Designing a minibinder against a DUF6699 protein

The target is a DUF6699 domain-containing protein from Boletales.

Target sequence: MALHPLLDCGPNLMFNVARDLAYVRLRPDCSPTRLQEPAVHPSISHMTIAIFETWSIEVMVMNPRGITVHDVLFRIREHLNRSVAAHEMHGPLHAVAMHSFRARCRADPREHAQGVKRVDFLGPKVFFNGLTRARDGSDSWDLHFSHGV

Starting binder: MLEEAKEVLKELLRRKGYSDEFVDRLVDKIIEEYRELRENRGYTDEELRILARELAKSILGADISDEEDIEDYLIYMLKMDIQDFDRRYRRRR

In silico complex, binder last:
């Protein structure tokens, strides 16, 4: 089972998970049509993406071509754009989330009404930095993050 | 390596305006975490250098004035950086 190169670690795409997918950028030599290619070869219709030990993203499609690269990016963004419950805001998590939330609101004041989102718990490391597969042969993948360049 | 990282992290935190006593204490805490990774989990000096660089980026990007808050922030980022590095390169080492 092989991961699509765009989903691997490196400069293959620029995806700030705190921003709309419209802002995703590809390497100059990559066609945008590659986002519609299967995320994994041979193609699969279900995968689980783990964010540290905190969250699990389920990606499921009915499409006979299977999960695409775009499907993965969409689900990551959708998941991290979710609001955070008050009981999830404790101790050091509060300081990180509040700092990130304030920075996000400075960039776009309309975000203030949305409150803290899951993405705020990433701190400043909001760039997609590839998927790595669990060695046990499962459909589980680890999601990685980086600072901006 | 650890002595180099110690001096770099102290300098970055002092530039942010935190007190020398706080900086010394926080950096000692961070370096002790790196020492544990080297001694008990087999991290190489190069791997520790990568972690220190990631933490330095977090320090440079932070806009937090309260010393308790920046300490909580950096310790959290340190732990997340270790988890991310471990899952990508060391597979739970």

All structures and effects on binding here are a prediction model's presumably reasonable guesses, not measurements.

1. What happens on swapping the binder's aspartate 81 to tyrosine, in helix 4? Result: A large predicted loss, so the starting design stays. Asp81 forms a salt bridge with target Lys125, whereas the neutral ring only rests against it. The missing charge pair probably matters, and binder Met77 and Tyr73 also lose touch with target Lys125 and Pro124, respectively.

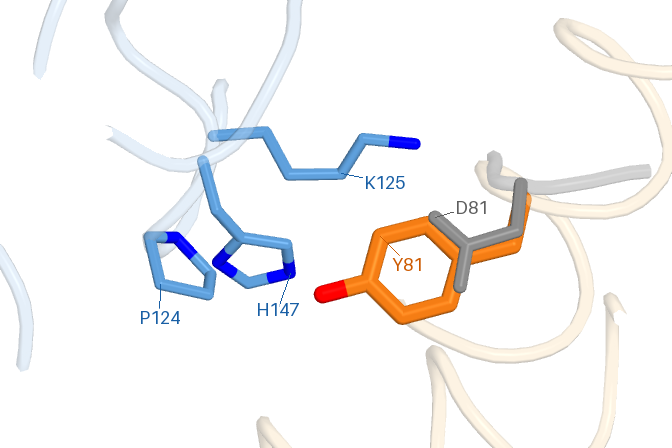
Aspartate 81 to tyrosine, with the old side chain gray, the new one orange, and target Pro124, Lys125 and His147 blue. The close-ups each come from a single predicted structure, whose polar contacts are dashed; the text counts only contacts that most of the models share.

2. What about arginine 87 to leucine, farther along the binder's helix 4? Result: Essentially no predicted change, and arginine stays. Leucine still touches target Asp142 but gives up the salt bridge to it, along with the packing and backbone hydrogen bond at target Phe52. A new hydrogen bond from the backbone of binder Arg92 to target Arg135 may compensate.

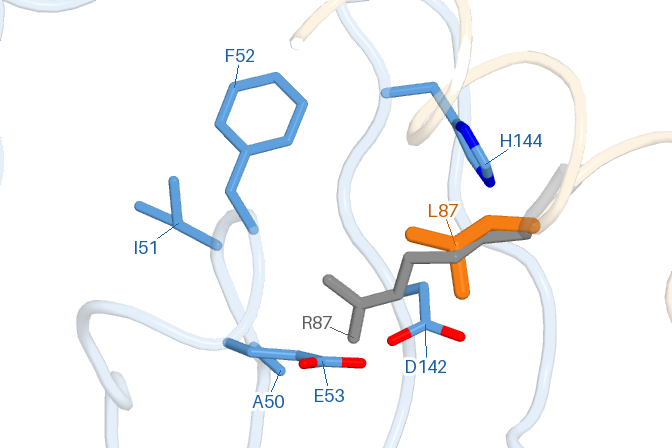
Arginine 87 to leucine, near target Phe52, Glu53 and Asp142.

3. How does glycine 61 to alanine, in the binder's helix 3, fare? Result: The swap is expected to help, and this mutant becomes the best design so far. Glycine only grazes target His99, while alanine's methyl group sits against target Pro124. Binder Tyr76 also gains packing with target Phe121. The added nonpolar contact and alanine's preference for helices may both contribute.

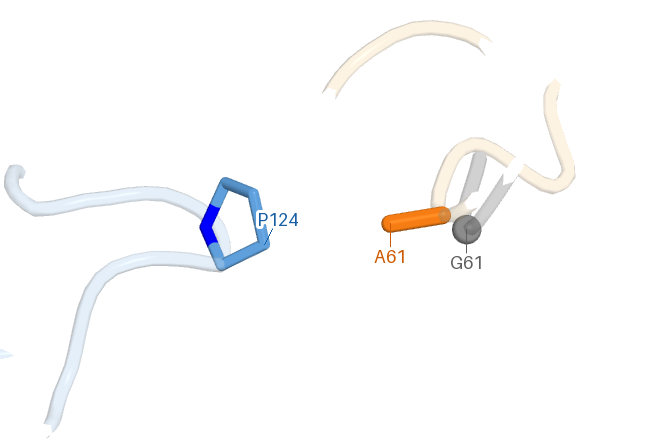
Glycine 61 to alanine, beside target Pro124.

4. What does serine 58 to aspartate do in the same helix? Result: By the model, the mutant is less likely to bind than the best design so far, and it is dropped. Both side chains hydrogen-bond to target His147, so that contact does not explain the result. The cost may lie elsewhere: binder Tyr76 and Asp84 lose packing with target Phe121 and Phe52, although binder Gln83 reaches target Glu53.

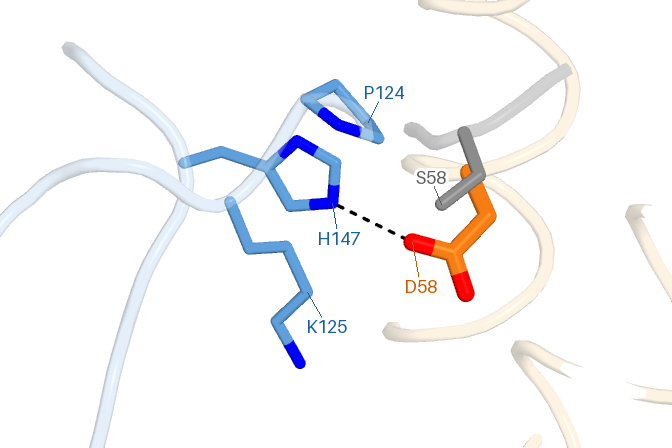
Serine 58 to aspartate, with target Pro124, Lys125 and His147.

5. What follows from swapping tyrosine 73 to aspartate in the binder's helix 4? Result: A predicted loss, so tyrosine remains. Its ring spans target Val96, His99 and Pro124. Aspartate keeps the first two and hydrogen-bonds to His99, but misses Pro124. A small charged group seems a poor substitute for a broad ring on this largely nonpolar patch.

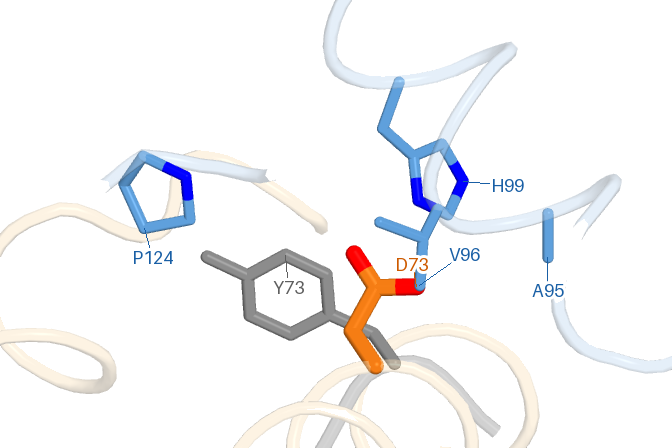
Tyrosine 73 to aspartate, near target Val96, His99 and Pro124.

6. How about lysine 57 to leucine, in the binder's helix 3? Result: Predicted binding is about the same, and the swap is not kept. Either side chain lies against target His147, suggesting that a hydrocarbon stretch serves here with or without a positive charge.

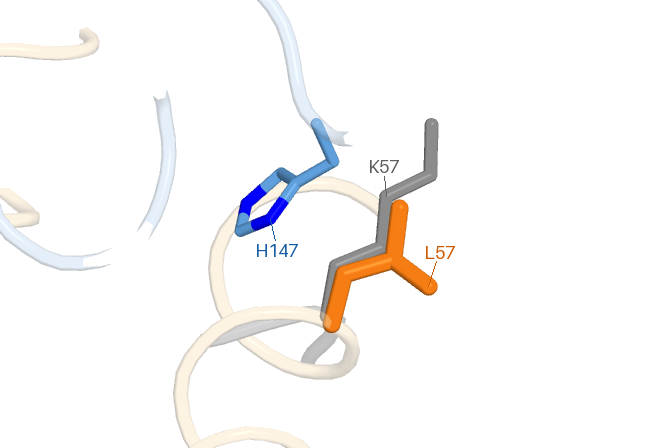
Lysine 57 to leucine, beside target His147.

7. What if the binder's swap is tyrosine 73 to lysine? Result: This is expected to hurt greatly, and it is discarded. Lysine only brushes target Val96, His99 and Pro124, while binder Ile64 and Asp72 come away from target His99 and Pro92. A new salt bridge between binder Asp63 and target Arg106 does not make up the difference. Neither charged replacement appears to match the ring's packing.

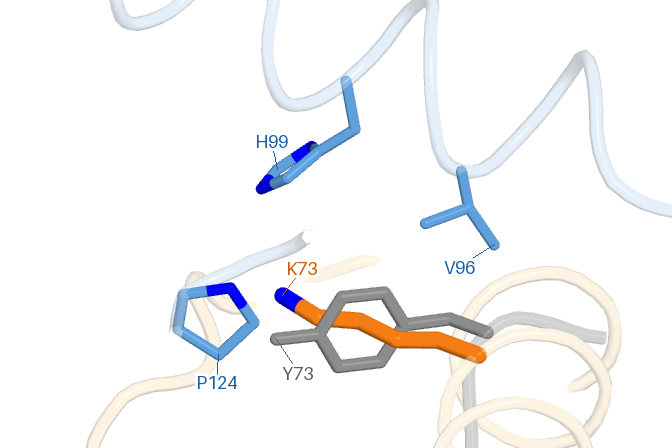
Tyrosine 73 to lysine, with target Val96, His99 and Pro124.

8. What comes of pairing aspartate 72 to phenylalanine with aspartate 84 to tyrosine, both in the binder's helix 4? Result: A predicted loss, and neither is kept. Phe72 adds target Leu93 to the existing Pro92 contact. Tyr84 leaves target Phe52, reaches Cys9, and hydrogen-bonds to Asn129 instead of His144. The binder shifts, breaking the salt bridge from its Glu54 to target Lys125. Extra bulk may be the cause, but neither swap can be blamed alone.

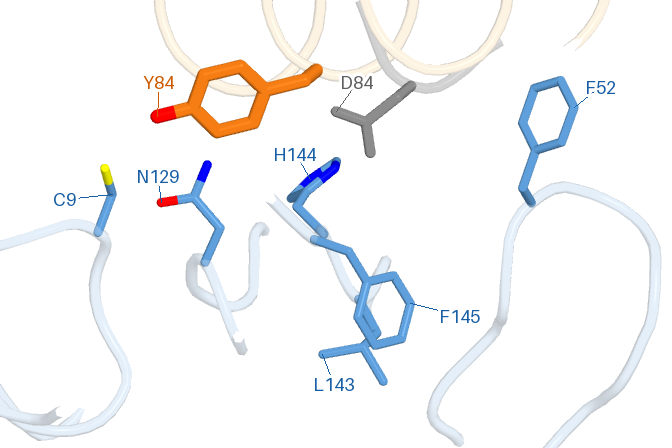
Aspartate 84 to tyrosine, among target Cys9, Phe52, Asn129 and His144.

9. How does the binder respond to arginine 87 to lysine? Result: It is more likely to bind, by the model, and becomes the best design so far, carrying Ala61 and Lys87. Lysine preserves arginine's contacts with target Phe52 and Asp142 and adds a salt bridge to target Glu53. Its compact charged tip may fit this acidic spot better, though the unchanged prediction with leucine suggests charge is not essential.

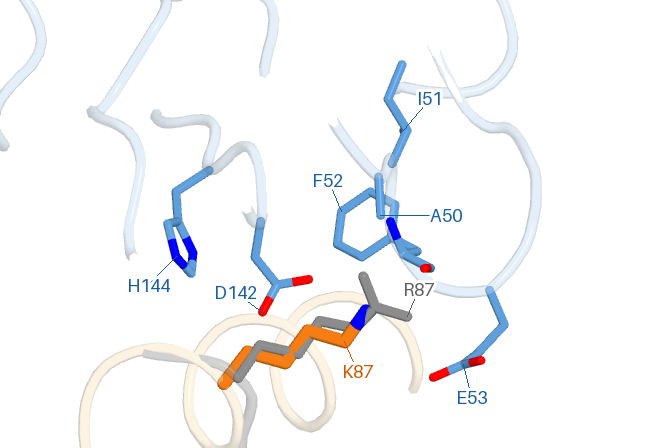
Arginine 87 to lysine, near target Phe52, Glu53 and Asp142.

10. What is the effect of arginine 90 to glutamate, in the binder's tail loop? Result: The prediction hardly moves, and arginine stays. Both residues only skim target Arg135, probably too loosely for the reversed charge to count.

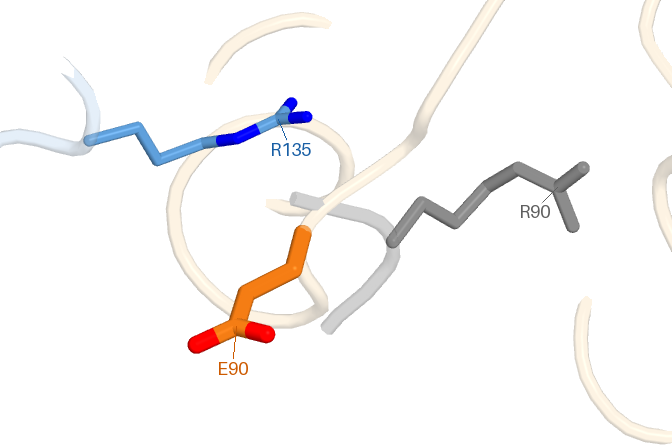
Arginine 90 to glutamate, beside target Arg135.

11. What about tyrosine 76 to phenylalanine, in the binder's helix 4? Result: The model makes this mutant far less likely to bind, so tyrosine is retained. The ring still lies against target Leu93 and Val96, but without its hydroxyl it cannot hydrogen-bond to the backbone of target Phe121. No other contact changes, making that bond the likely explanation.

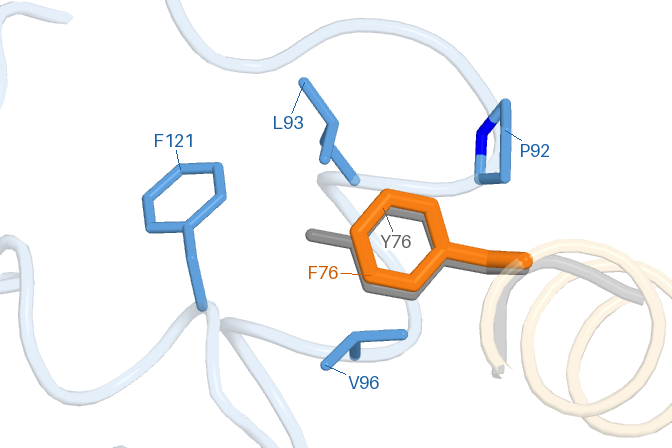
Tyrosine 76 to phenylalanine, with target Leu93, Val96 and Phe121.

12. One helical turn along, how does methionine 80 to serine fare? Result: A large predicted loss, and the swap is dropped. Methionine lays its long nonpolar side chain against target Phe52, which the short, polar serine scarcely reaches. Binder Gln83 picks up contact with that ring, but apparently cannot stand in for methionine.

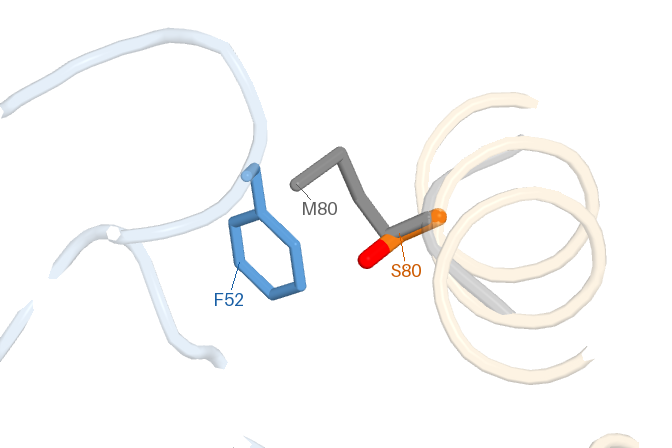
Methionine 80 to serine, beside target Phe52.

13. What does methionine 77 to threonine do in the same helix? Result: It is expected to hurt, and methionine stays. Met77 covers target Pro124 and Lys125, whereas threonine reaches only Pro124, and binder Ala61 loses its own contact with that proline. The shorter, branched side chain probably fits this target loop less well.

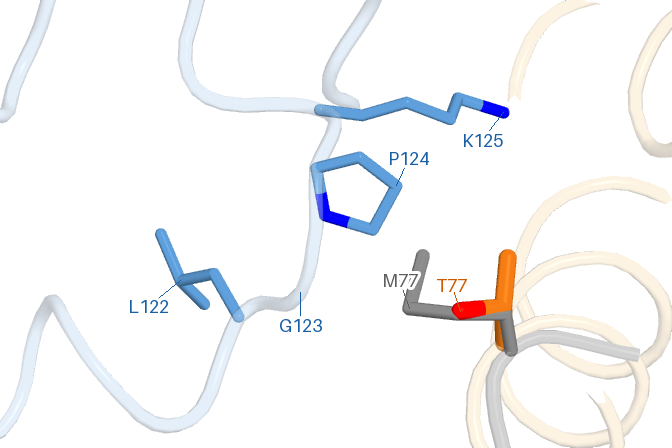
Methionine 77 to threonine, near target Pro124 and Lys125.

14. What happens with arginine 88 to glutamate, late in the binder's helix 4? Result: Predicted binding falls sharply, so arginine remains. Arg88 touches target Cys9 and His144 and hydrogen-bonds to the backbone of target Asn129. Glutamate keeps only the His144 contact, plausibly because it is shorter and cannot donate that hydrogen bond.

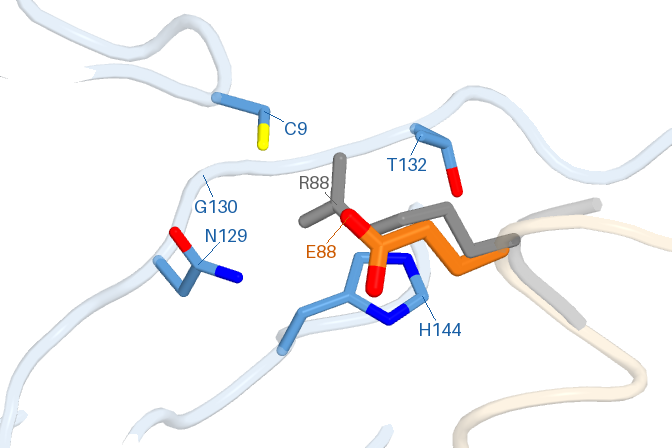
Arginine 88 to glutamate, among target Cys9, Asn129 and His144.

15. Back in the binder's tail, what comes of arginine 90 to asparagine? Result: It is expected neither to help nor to hurt, and is not adopted. Asparagine settles against target Arg135, which arginine only grazes. As with glutamate, the side chain at this position seems to matter little.

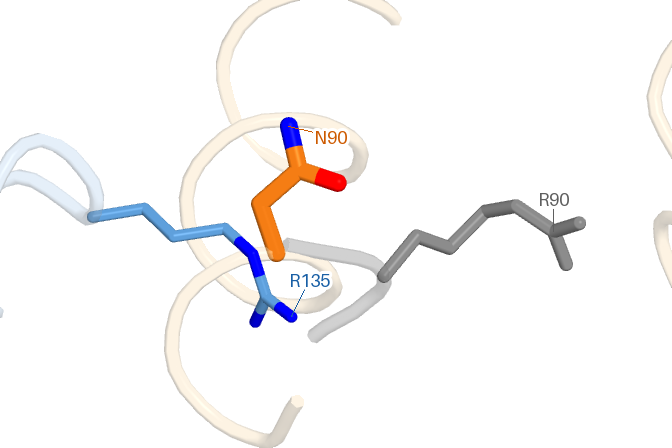
Arginine 90 to asparagine near target Arg135, with the old binder laid onto the new pose.

16. How do isoleucine 70 to methionine and glutamine 83 to isoleucine fare together in the binder's helix 4? Result: A predicted gain, and both join Ala61 and Lys87 in the best design so far. Position 70 has no lasting target contact before or after. Gln83 only brushes target Phe52 and Glu53, while Ile83 sits against Phe52. That nonpolar contact may outweigh binder Lys87 losing its Phe52 packing and Glu53 salt bridge, but neither swap is tested alone.

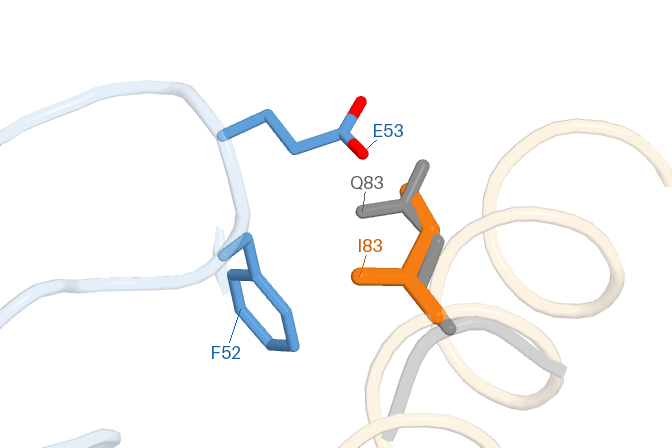
Glutamine 83 to isoleucine, with target Phe52 and Glu53.

17. What about aspartate 63 to alanine in a binder loop, together with aspartate 69 to asparagine in helix 4? Result: The pair is expected to hurt badly and is discarded. Asp63 lightly touches target His99 and Arg106, and Asp69 grazes target Ala95; neither replacement holds a contact. Binder Ile64 and Ile83 lose packing with target His99 and Phe52, and binder Glu54 loses its backbone hydrogen bond to target His147. Removing negative charge may contribute, but such faint original contacts do not explain the size of the loss.

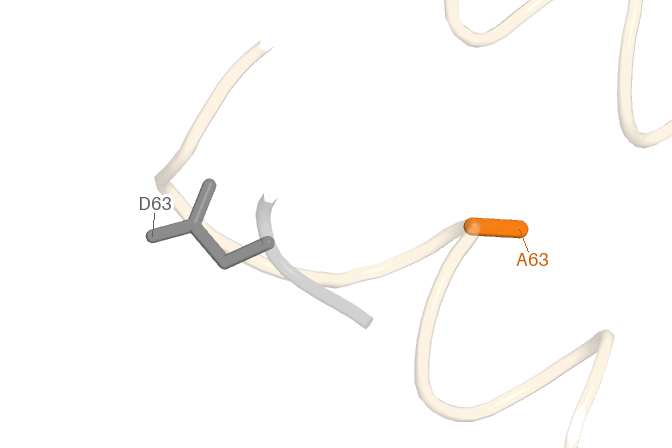
Aspartate 63 to alanine, with the old binder laid onto the new pose and no target residue close enough to draw.

18. With Ile83 now in the binder, what does methionine 80 to serine do? Result: A predicted loss, though milder than before, and methionine stays. This time serine does reach target Phe52, but it presumably offers the ring much less nonpolar surface than methionine does.

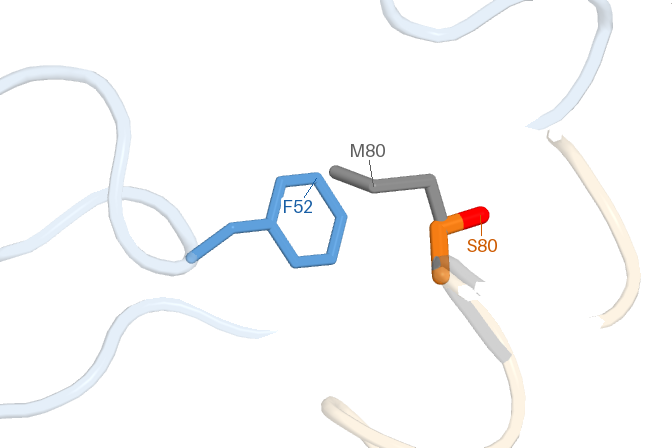
Methionine 80 to serine, next to target Phe52.

The best design overall is mutant 16, which the model finds far more likely to bind than the start, with a confidently predicted interface. It carries glycine 61 to alanine, isoleucine 70 to methionine, glutamine 83 to isoleucine and arginine 87 to lysine.

Final binder: MLEEAKEVLKELLRRKGYSDEFVDRLVDKIIEEYRELRENRGYTDEELRILARELAKSILAADISDEEDMEDYLIYMLKMDIIDFDKRYRRRR

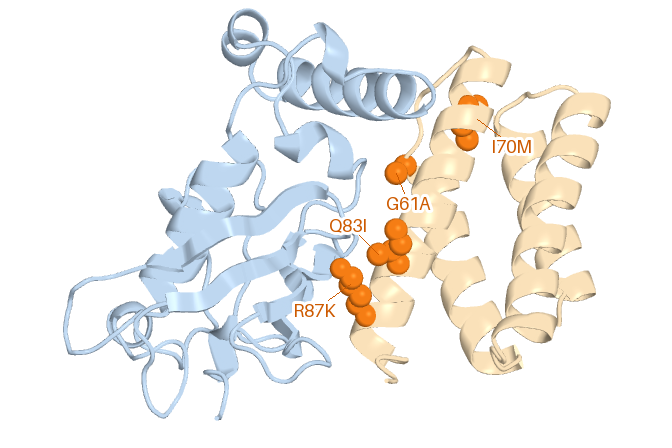
The whole final complex, with the target pale blue, the binder pale orange and the side chains that differ from the start as orange spheres.

The predictions favor a binder whose helix 4 carries most of the interface. Position 73 suits a broad ring over target Val96 and Pro124, and position 76 a tyrosine whose hydroxyl reaches the backbone of target Phe121. Long nonpolar side chains suit position 77, against target Pro124 and Lys125, and position 80, against target Phe52. Isoleucine at 83 may add to that packing, though its benefit is seen only alongside Met70.

Among the binder's polar residues, the predictions favor aspartate at 81 facing target Lys125, lysine at 87 near target Asp142, and arginine at 88 reaching the backbone of target Asn129. In helix 3 they prefer alanine to glycine at 61 and serine to aspartate at 58. Binder positions 57 and 90 tolerate the swaps tried. The changes to avoid, by the model, are charged residues at 73, removing the hydroxyl at 76, short polar residues at 77 or 80, losing the acid at 81, reversing the charge at 88, adding rings at both 72 and 84, and neutralizing both 63 and 69.